# A minibinder at the surface of a HIT domain-containing protein

The target was a HIT domain-containing protein from an unclassified Deinococcus.

Target sequence: MTVRGCVICEKLAVLGTLPASENVWGTEHWAVVHAFDTALEGWLVLLSRTHALSYADLSDDAVQELGLVQKRLTDALRMVVGAQKTYAVTFAEHGDYPHLHVHVIPRMPDQAPEFKGPNIFKLLGVPADQAVSQERRNELAQQLNNHLNPKEQQ

Starting binder sequence: QRLSDEELAEYVIRRMIPKGHSPDDILDFAERYIRENPERFEGDEAGVEEVIRRVRREIHYMFYV

A model of the two together, with the target as the first chain:
Amino acid sequence: MTVRGCVICEKLAVLGTLPASENVWGTEHWAVVHAFDTALEGWLVLLSRTHALSYADLSDDAVQELGLVQKRLTDALRMVVGAQKTYAVTFAEHGDYPHLHVHVIPRMPDQAPEFKGPNIFKLLGVPADQAVSQERRNELAQQLNNHLNPKEQQ
Amino acid sequence: QRLSDEELAEYVIRRMIPKGHSPDDILDFAERYIRENPERFEGDEAGVEEVIRRVRREIHYMFYV
């Protein structure tokens, strides 16, 4: 199910034309992007490919796939950005059509104490001069994608 | 005072996302529009940077909250 006027549904419809950071990886039920306004390298967001408002709206297959996706992303973040663990957080409360999304956030071994736990969200929504650059996000997206989709025999 | 922060954010997102523009493109366009049309927004000349910050927060809110 998709909904006209939902910005996430509309973004998913054009995903193939967007920069690498907006199309890091994908599965049948989930698209993975790098957050555009974060100071933290490797801040990923999982978008449900259908317009679900909560986990209760997901098909059983999408819910089962989510666990595997999160496991794969945790391994990729450990290998690509050196994360010690990952947080997974769901809000999805914007507007009349809140599209379900899941933040998957690398917690670095040297993470300052004031940015652990819920406080890690101070690293999202940052001013442009504090955000990971578009060029760096595209580079990270390629590195993550290579890990998640290793090329057949190189 | 014709456009609120939320109105600009929603307008730009809804026009640009279906045409394949990234969030970065949207942020850049919104910033340019504000700088080129300051009279359309609440605030004075010292406030252009604050308007830009507020609109960026609205765009963020529409994608991530």

All structures and outcomes here were computed, and none was measured in an assay.

## The first helix and the target's N-terminal region

In trial 1, p.Arg14Tyr was a predicted improvement on the starting design. The binder's Arg14, in the first helix, had lain against target Gly5 and hydrogen-bonded to its backbone. Tyrosine kept those contacts and also reached target Val7, as did binder Phe63. A neutral side chain still capable of hydrogen bonding may have suited this partly nonpolar patch better than a charged one. The edit was carried forward.

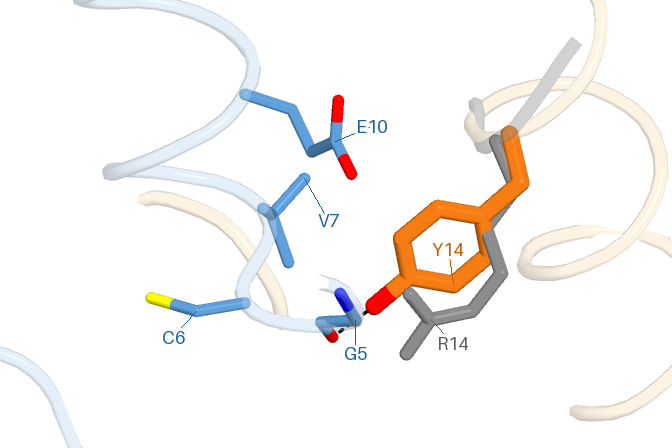
The p.Arg14Tyr edit near target Gly5, Val7 and Glu10, with the old side chain gray, the new one orange and target residues blue. In every panel, a dashed line is a polar contact in that particular model; the text counts only contacts that most of the models share.

## The flanks of target Phe36 and Asp37

For trial 2, p.Arg56Tyr, the verdict on predicted binding was much worse than for the best design so far. Arg56, in the binder's third helix, had formed a salt bridge with target Asp37, which neutral tyrosine could not reproduce. Loss of that pairing was a plausible cause, although the variant could not be placed on the target with confidence. Arginine stayed.

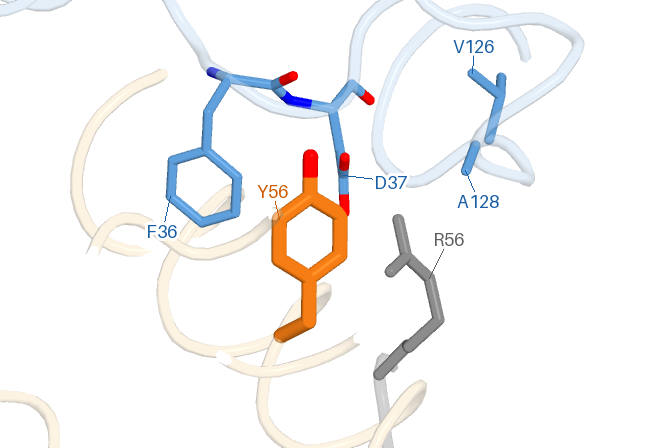
The p.Arg56Tyr variant laid onto the earlier design's pose, near target Phe36, Asp37 and Ala128.

The edit in trial 3, p.Pro23Met, strengthened predicted binding and was kept. In the binder's second helix, methionine retained proline's contacts with target Lys11, Glu22 and Phe36 and added a backbone hydrogen bond to Glu22. Proline has no amide hydrogen to donate, so freeing the backbone may have mattered as much as the longer side chain. Elsewhere, a backbone hydrogen bond to target His101 passed from binder Tyr64 to Phe63.

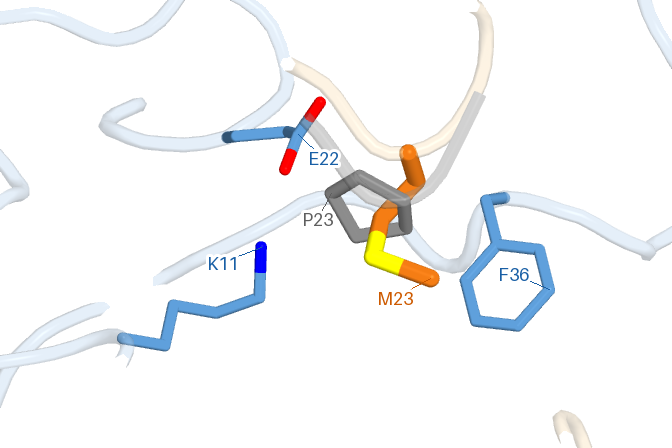
The p.Pro23Met edit beside target Lys11, Glu22 and Phe36.

Trial 4, p.His21Lys, brought essentially no predicted change from the best design so far. Histidine and lysine alike only grazed target Leu18 from this binder loop, which probably left the added charge little to act on. Histidine was retained.

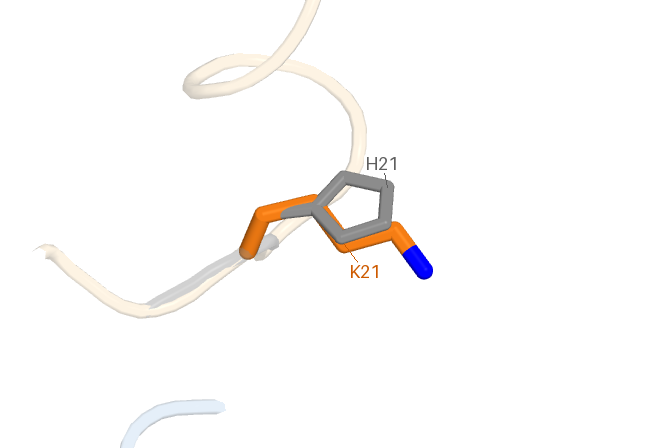
The p.His21Lys edit, with no target residue close enough to be drawn.

Trial 5 combined p.Asp24Tyr with p.Ile59Val, and modelled binding worsened sharply. Asp24, in the binder's second helix, had made a salt bridge with target Arg137 and a hydrogen bond to Gln134, while Ile59, in the third, had rested on target Phe36. The edits removed a charge and shortened a nonpolar side chain. No reliable pose emerged, the loss could not be assigned to either edit, and both were discarded.

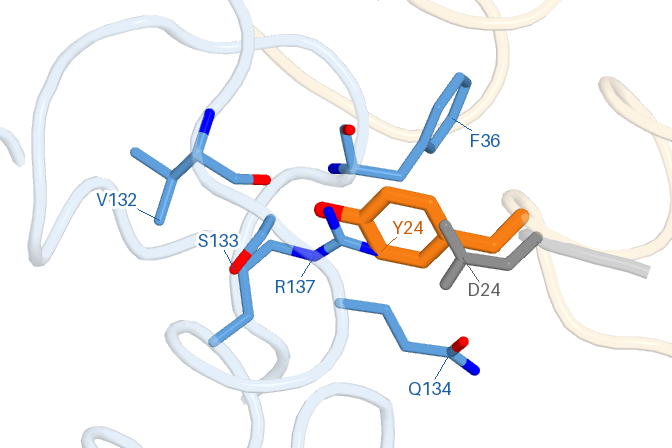
The p.Asp24Tyr edit, with the variant laid onto the earlier design's pose, near target Phe36, Gln134 and Arg137.

In trial 6, p.Arg56Ile greatly weakened predicted binding and was dropped. In this comparison the binder's arginine lay against target Ala128, while the isoleucine variant had no dependable placement. With both an aromatic and a branched replacement faring badly, the position appeared to need arginine's reach or its positive charge near target Asp37.

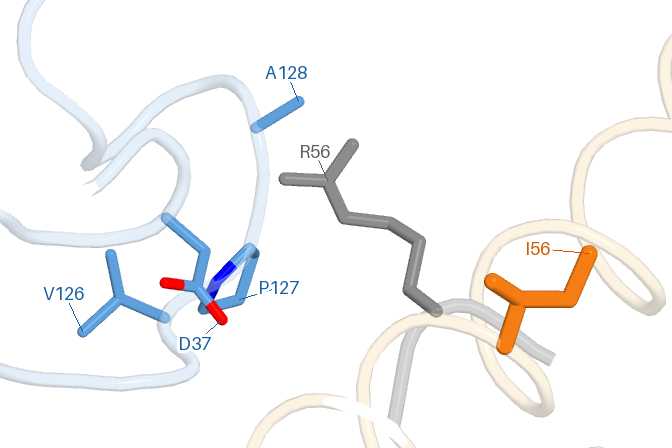
The p.Arg56Ile edit near target Asp37, Pro127 and Ala128.

Trial 7, p.Asp24Ala, was a predicted regression from the best design so far. Alanine still touched target Gln134 but gave up the hydrogen bond to it and the salt bridge with Arg137, and binder Met23 lost contact with target Lys11. Aspartate's polar partners evidently outweighed its closeness to the like-charged target Glu22, and it was retained.

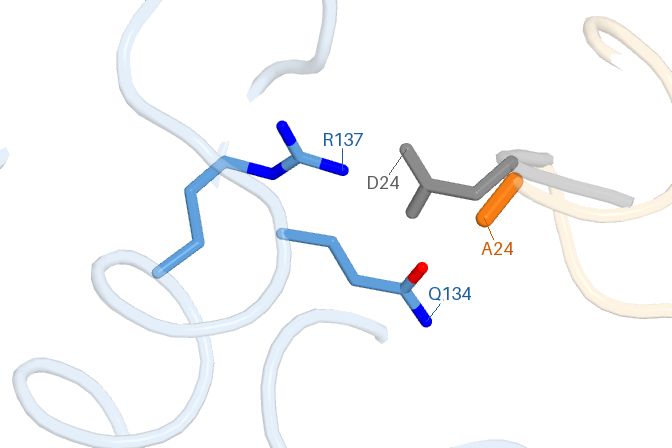
The p.Asp24Ala edit beside target Gln134 and Arg137.

With p.Ile59Phe in trial 8, the computed binding verdict was worse. The binder's isoleucine had packed against target Phe36, whereas the larger phenylalanine hardly met it. Binder Met23 and Met62 also lost their respective contacts with target Lys11 and His94. Shape seemed to count for more than nonpolar bulk here, so isoleucine stayed.

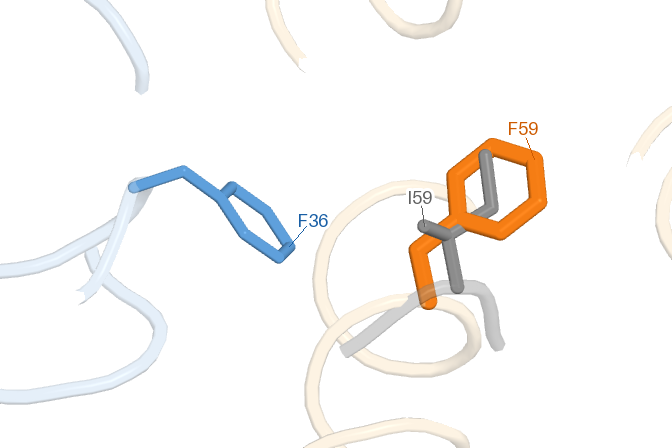
The p.Ile59Phe edit beside target Phe36.

## The binder's C-terminal end

The edit in trial 9, p.Phe63Ser, severely weakened predicted binding and was not kept. Near the end of the binder's third helix, Phe63 had covered target Val7, Lys11 and Phe36, with its backbone hydrogen-bonded to His101. The serine variant gave no trustworthy pose. A small polar side chain presumably left this largely nonpolar surface uncovered.

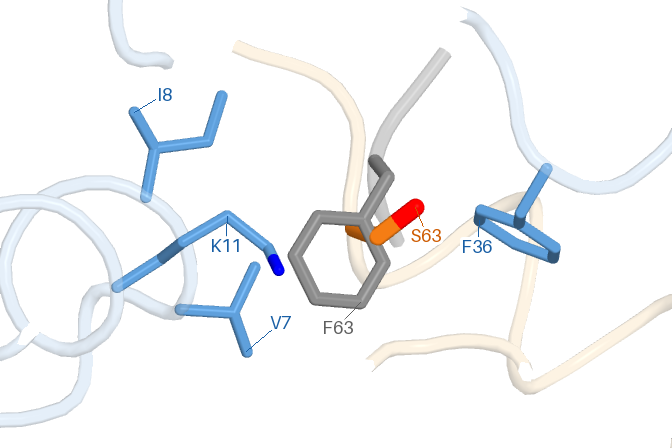
The p.Phe63Ser variant laid onto the earlier design's pose, near target Val7, Ile8, Lys11 and Phe36.

Trial 10, p.Tyr64Lys, was a large predicted regression from the best design so far. The binder's Tyr64 had nestled among target Ala35, Phe36, Asp37, Val45, His103 and Leu124, hydrogen-bonding to the backbone of Phe36 and, through its own backbone, to His103. The lysine variant's position was uncertain, but a flexible, charged chain was probably a poor substitute for a ring in this pocket. Tyrosine remained.

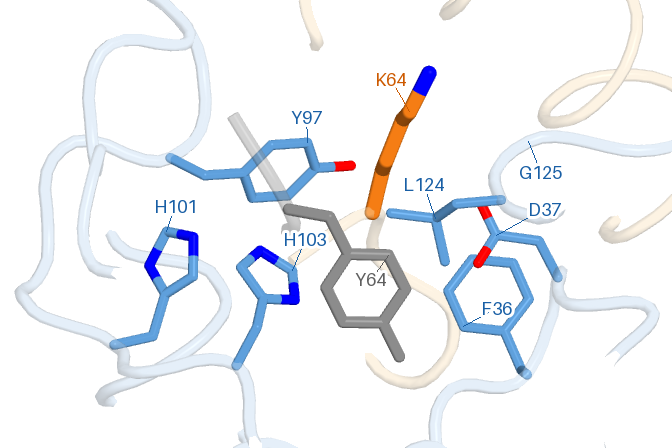
The p.Tyr64Lys edit near target Phe36, Asp37, His101, His103 and Leu124.

## The third helix and its neighboring target loops

For trial 11, p.Arg53Phe, the verdict was improved predicted binding. Arg53, in the binder's third helix, had made no lasting contact, whereas phenylalanine settled on target Pro127, a nonpolar partner that probably explained some of the gain. Binder Glu10 and Arg57 also gained hydrogen bonds, to target Tyr97 and the Gly125 backbone respectively. The edit was kept, although binder Met62 left target His94 and binder Glu6 approached the like-charged target Asp96.

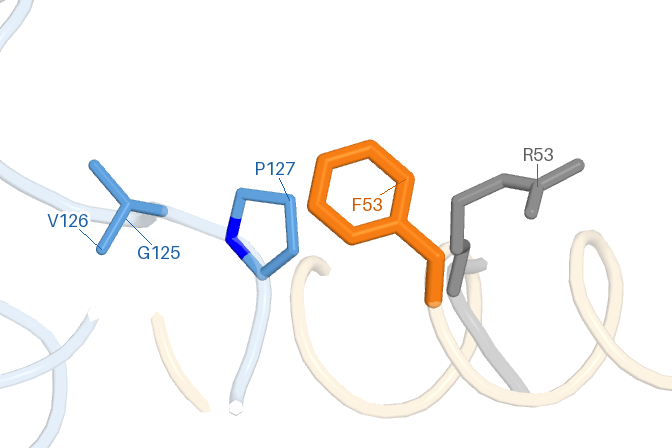
The p.Arg53Phe edit beside target Gly125, Val126 and Pro127.

Together, p.Phe63Leu and p.Val65Gly in trial 12 strengthened predicted binding. The binder's Leu63 kept contact with target Val7 and Phe36 and added Ile8, though its backbone no longer bonded to His101. Terminal Gly65 kept valine's backbone hydrogen bond to target His101 and switched its backbone partner from Glu93 to Ala92. Binder Arg56 paired with target Asp37 as His60 lost its hydrogen bond there, and binder Phe53 reached target Val126. A less bulky end may have seated better, but neither edit was isolated, and both were carried forward.

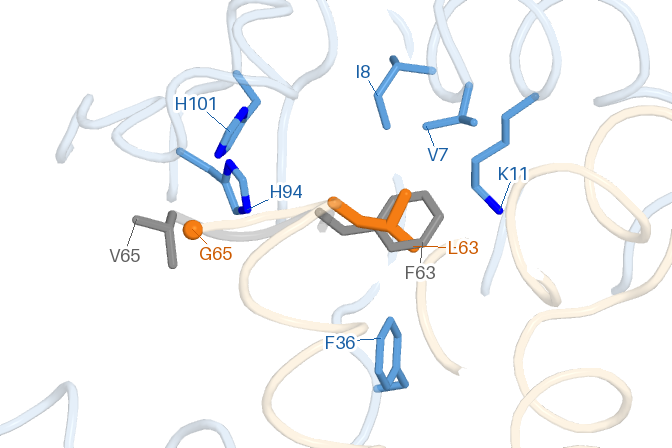
The p.Phe63Leu and p.Val65Gly edits near target Val7, Ile8, Phe36, His94 and His101.

## The surface around target Val7 and Phe36

Trial 13, pairing p.Ile13Phe with p.Ser22Ala, was a predicted regression from the best design so far. In the binder's first helix, Ile13 had touched target Val7 and Tyr97, but phenylalanine met only Val7. In the binder loop, alanine preserved serine's contact with target Pro19. Binder Leu63 also lost target Ile8. The contacts suggested a poorly fitting ring, although the missing serine hydroxyl could not be excluded as a cause. Neither edit was kept.

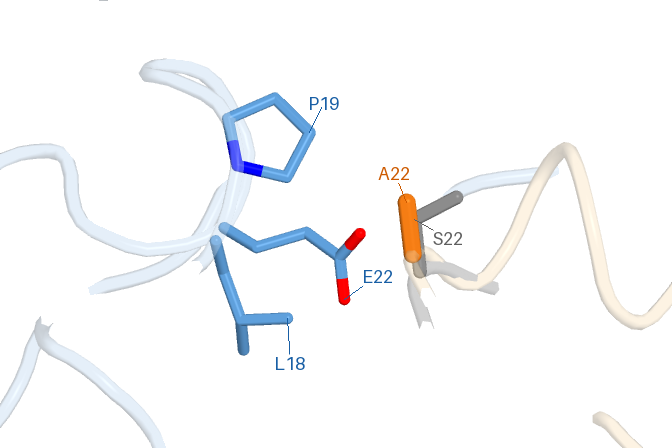
The p.Ser22Ala edit near target Leu18, Pro19 and Glu22.

For p.Leu27Tyr with p.Leu63Phe in trial 14, the modelled binding verdict was far worse. Tyr27, in the binder's second helix, kept leucine's contact with target Phe36 and added a hydrogen bond to Asp37, while binder Phe63 exchanged target Ile8 for Lys11. Binder Ile17, Pro18 and Phe53 lost contacts with target Lys11, Glu10 and Val126 respectively. The added bulk may have displaced the binder, but the edits' effects could not be separated. Both leucines stayed.

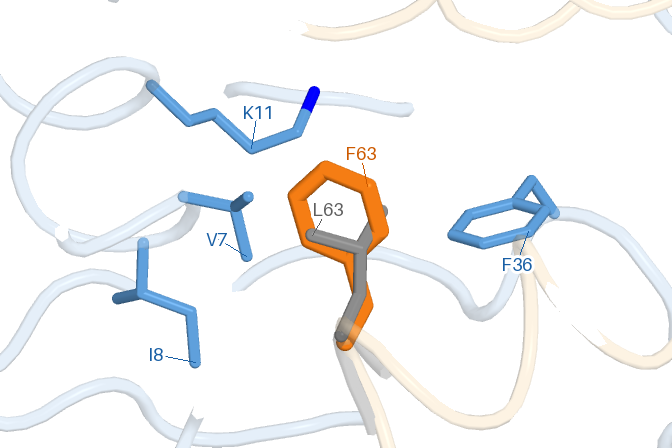
The p.Leu63Phe edit among target Val7, Ile8, Lys11 and Phe36.

## The target's Pro127 loop and Val45 pocket

In trial 15, p.Phe53Leu left predicted binding about as it was. Leucine held on to target Pro127 but not Val126, and binder Arg57 came to rest on target Gly125. Nonpolar contact with the proline therefore seemed sufficient, with or without an aromatic ring. Phenylalanine was retained.

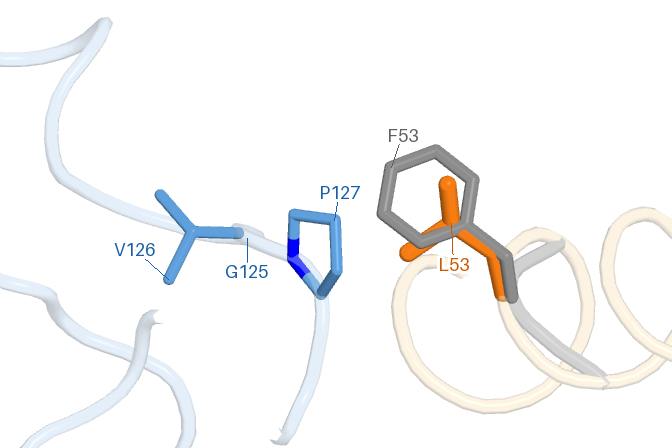
The p.Phe53Leu edit beside target Gly125, Val126 and Pro127.

Trial 16, combining p.Arg56Tyr and p.Tyr64Phe, was a large predicted regression from the best design so far. The binder's Tyr56 lacked the salt bridge to target Asp37 and only brushed Ala128. Binder Phe64 kept target Phe36 and Val45 and packed against His101, but lost Val33, Leu47 and the backbone hydrogen bond to His103. Because p.Arg56Tyr alone had already fared very badly, the cost of removing the Tyr64 hydroxyl remained unknown. Both edits were discarded.

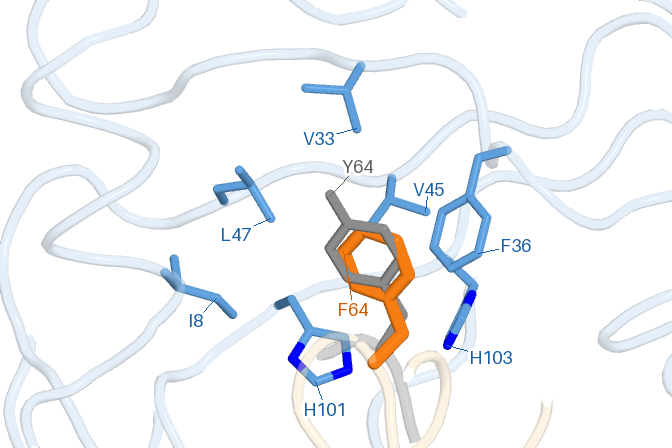
The p.Tyr64Phe edit among target Val33, Phe36, Val45, Leu47, His101 and His103.

With p.Tyr64Ser in trial 17, the verdict on predicted binding was much worse, and tyrosine stayed. Serine preserved the backbone hydrogen bonds to target His101 and His103 but lost all packing against Val33, Phe36, Val45 and Leu47. Binder Leu63 and Gly65 also parted from target Ile8 and Ala92 respectively. Backbone bonding apparently could not compensate for an empty pocket.

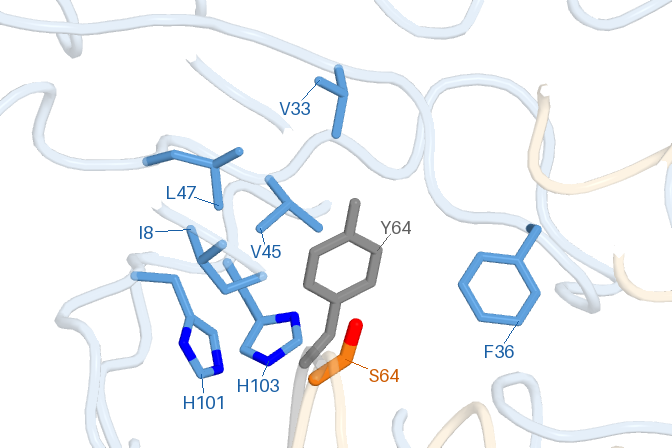
The p.Tyr64Ser edit among target Val33, Phe36, Val45, Leu47, His101 and His103.

## The first helix beside target Tyr97

The edit in trial 18, p.Tyr14Asn, left predicted binding roughly unchanged and was not adopted. The binder's tyrosine had packed against target Val7 and Tyr97, whereas asparagine hydrogen-bonded to Tyr97. A polar contact seemed able to stand in for the ring's packing.

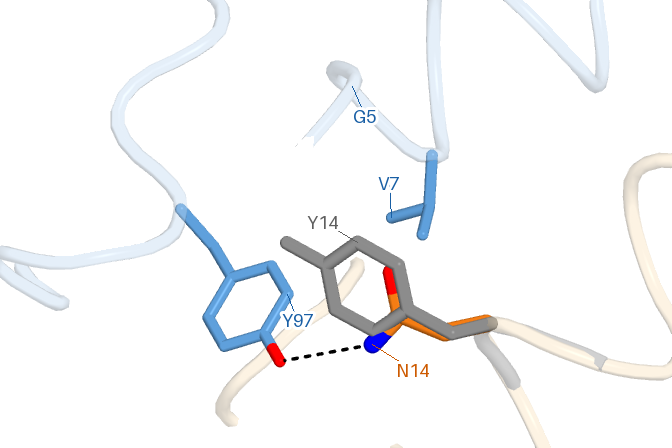
The p.Tyr14Asn edit near target Gly5, Val7 and Tyr97.

## What the predictions favored

The best design overall came from trial 12 and carried p.Arg14Tyr, p.Pro23Met, p.Arg53Phe, p.Phe63Leu and p.Val65Gly. Its interface was modelled with confidence, and its predicted binding was far better than that of the starting design.

Final binder sequence: QRLSDEELAEYVIYRMIPKGHSMDDILDFAERYIRENPERFEGDEAGVEEVIFRVRREIHYMLYG

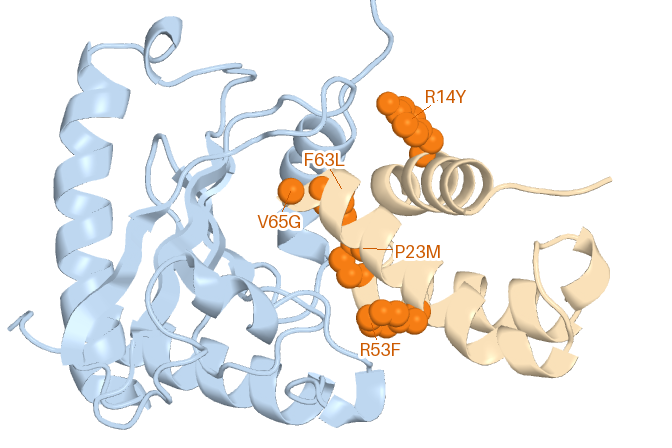
The whole final complex, with the target pale blue, the binder pale orange and side chains that differ from the start shown as orange spheres.

The predictions favored a binder anchored by the end of its third helix. Position 64 called for a ring, best supported as tyrosine, among target Val33, Phe36, Val45 and Leu47. Position 63 needed a sizable nonpolar side chain against target Val7 and Phe36, with leucine favored in combination with Gly65. The binder's terminal backbone supplied hydrogen bonds to target Ala92, His101 and His103.

Around this anchor, the predictions favored binder Arg56 opposite target Asp37 and binder Asp24 opposite target Arg137. They also favored Met23 and Ile59 near target Phe36, and phenylalanine or leucine at binder position 53 on target Pro127. Position 14 accepted neutral tyrosine or asparagine, and position 21 was indifferent between histidine and lysine.

The changes to avoid, on these predictions, were removing the charge at binder position 24 or 56, placing serine at 63 or 64, and introducing lysine at 64. A larger ring was also disfavored at 59 and, on the weaker evidence of paired edits, at 13 and 27.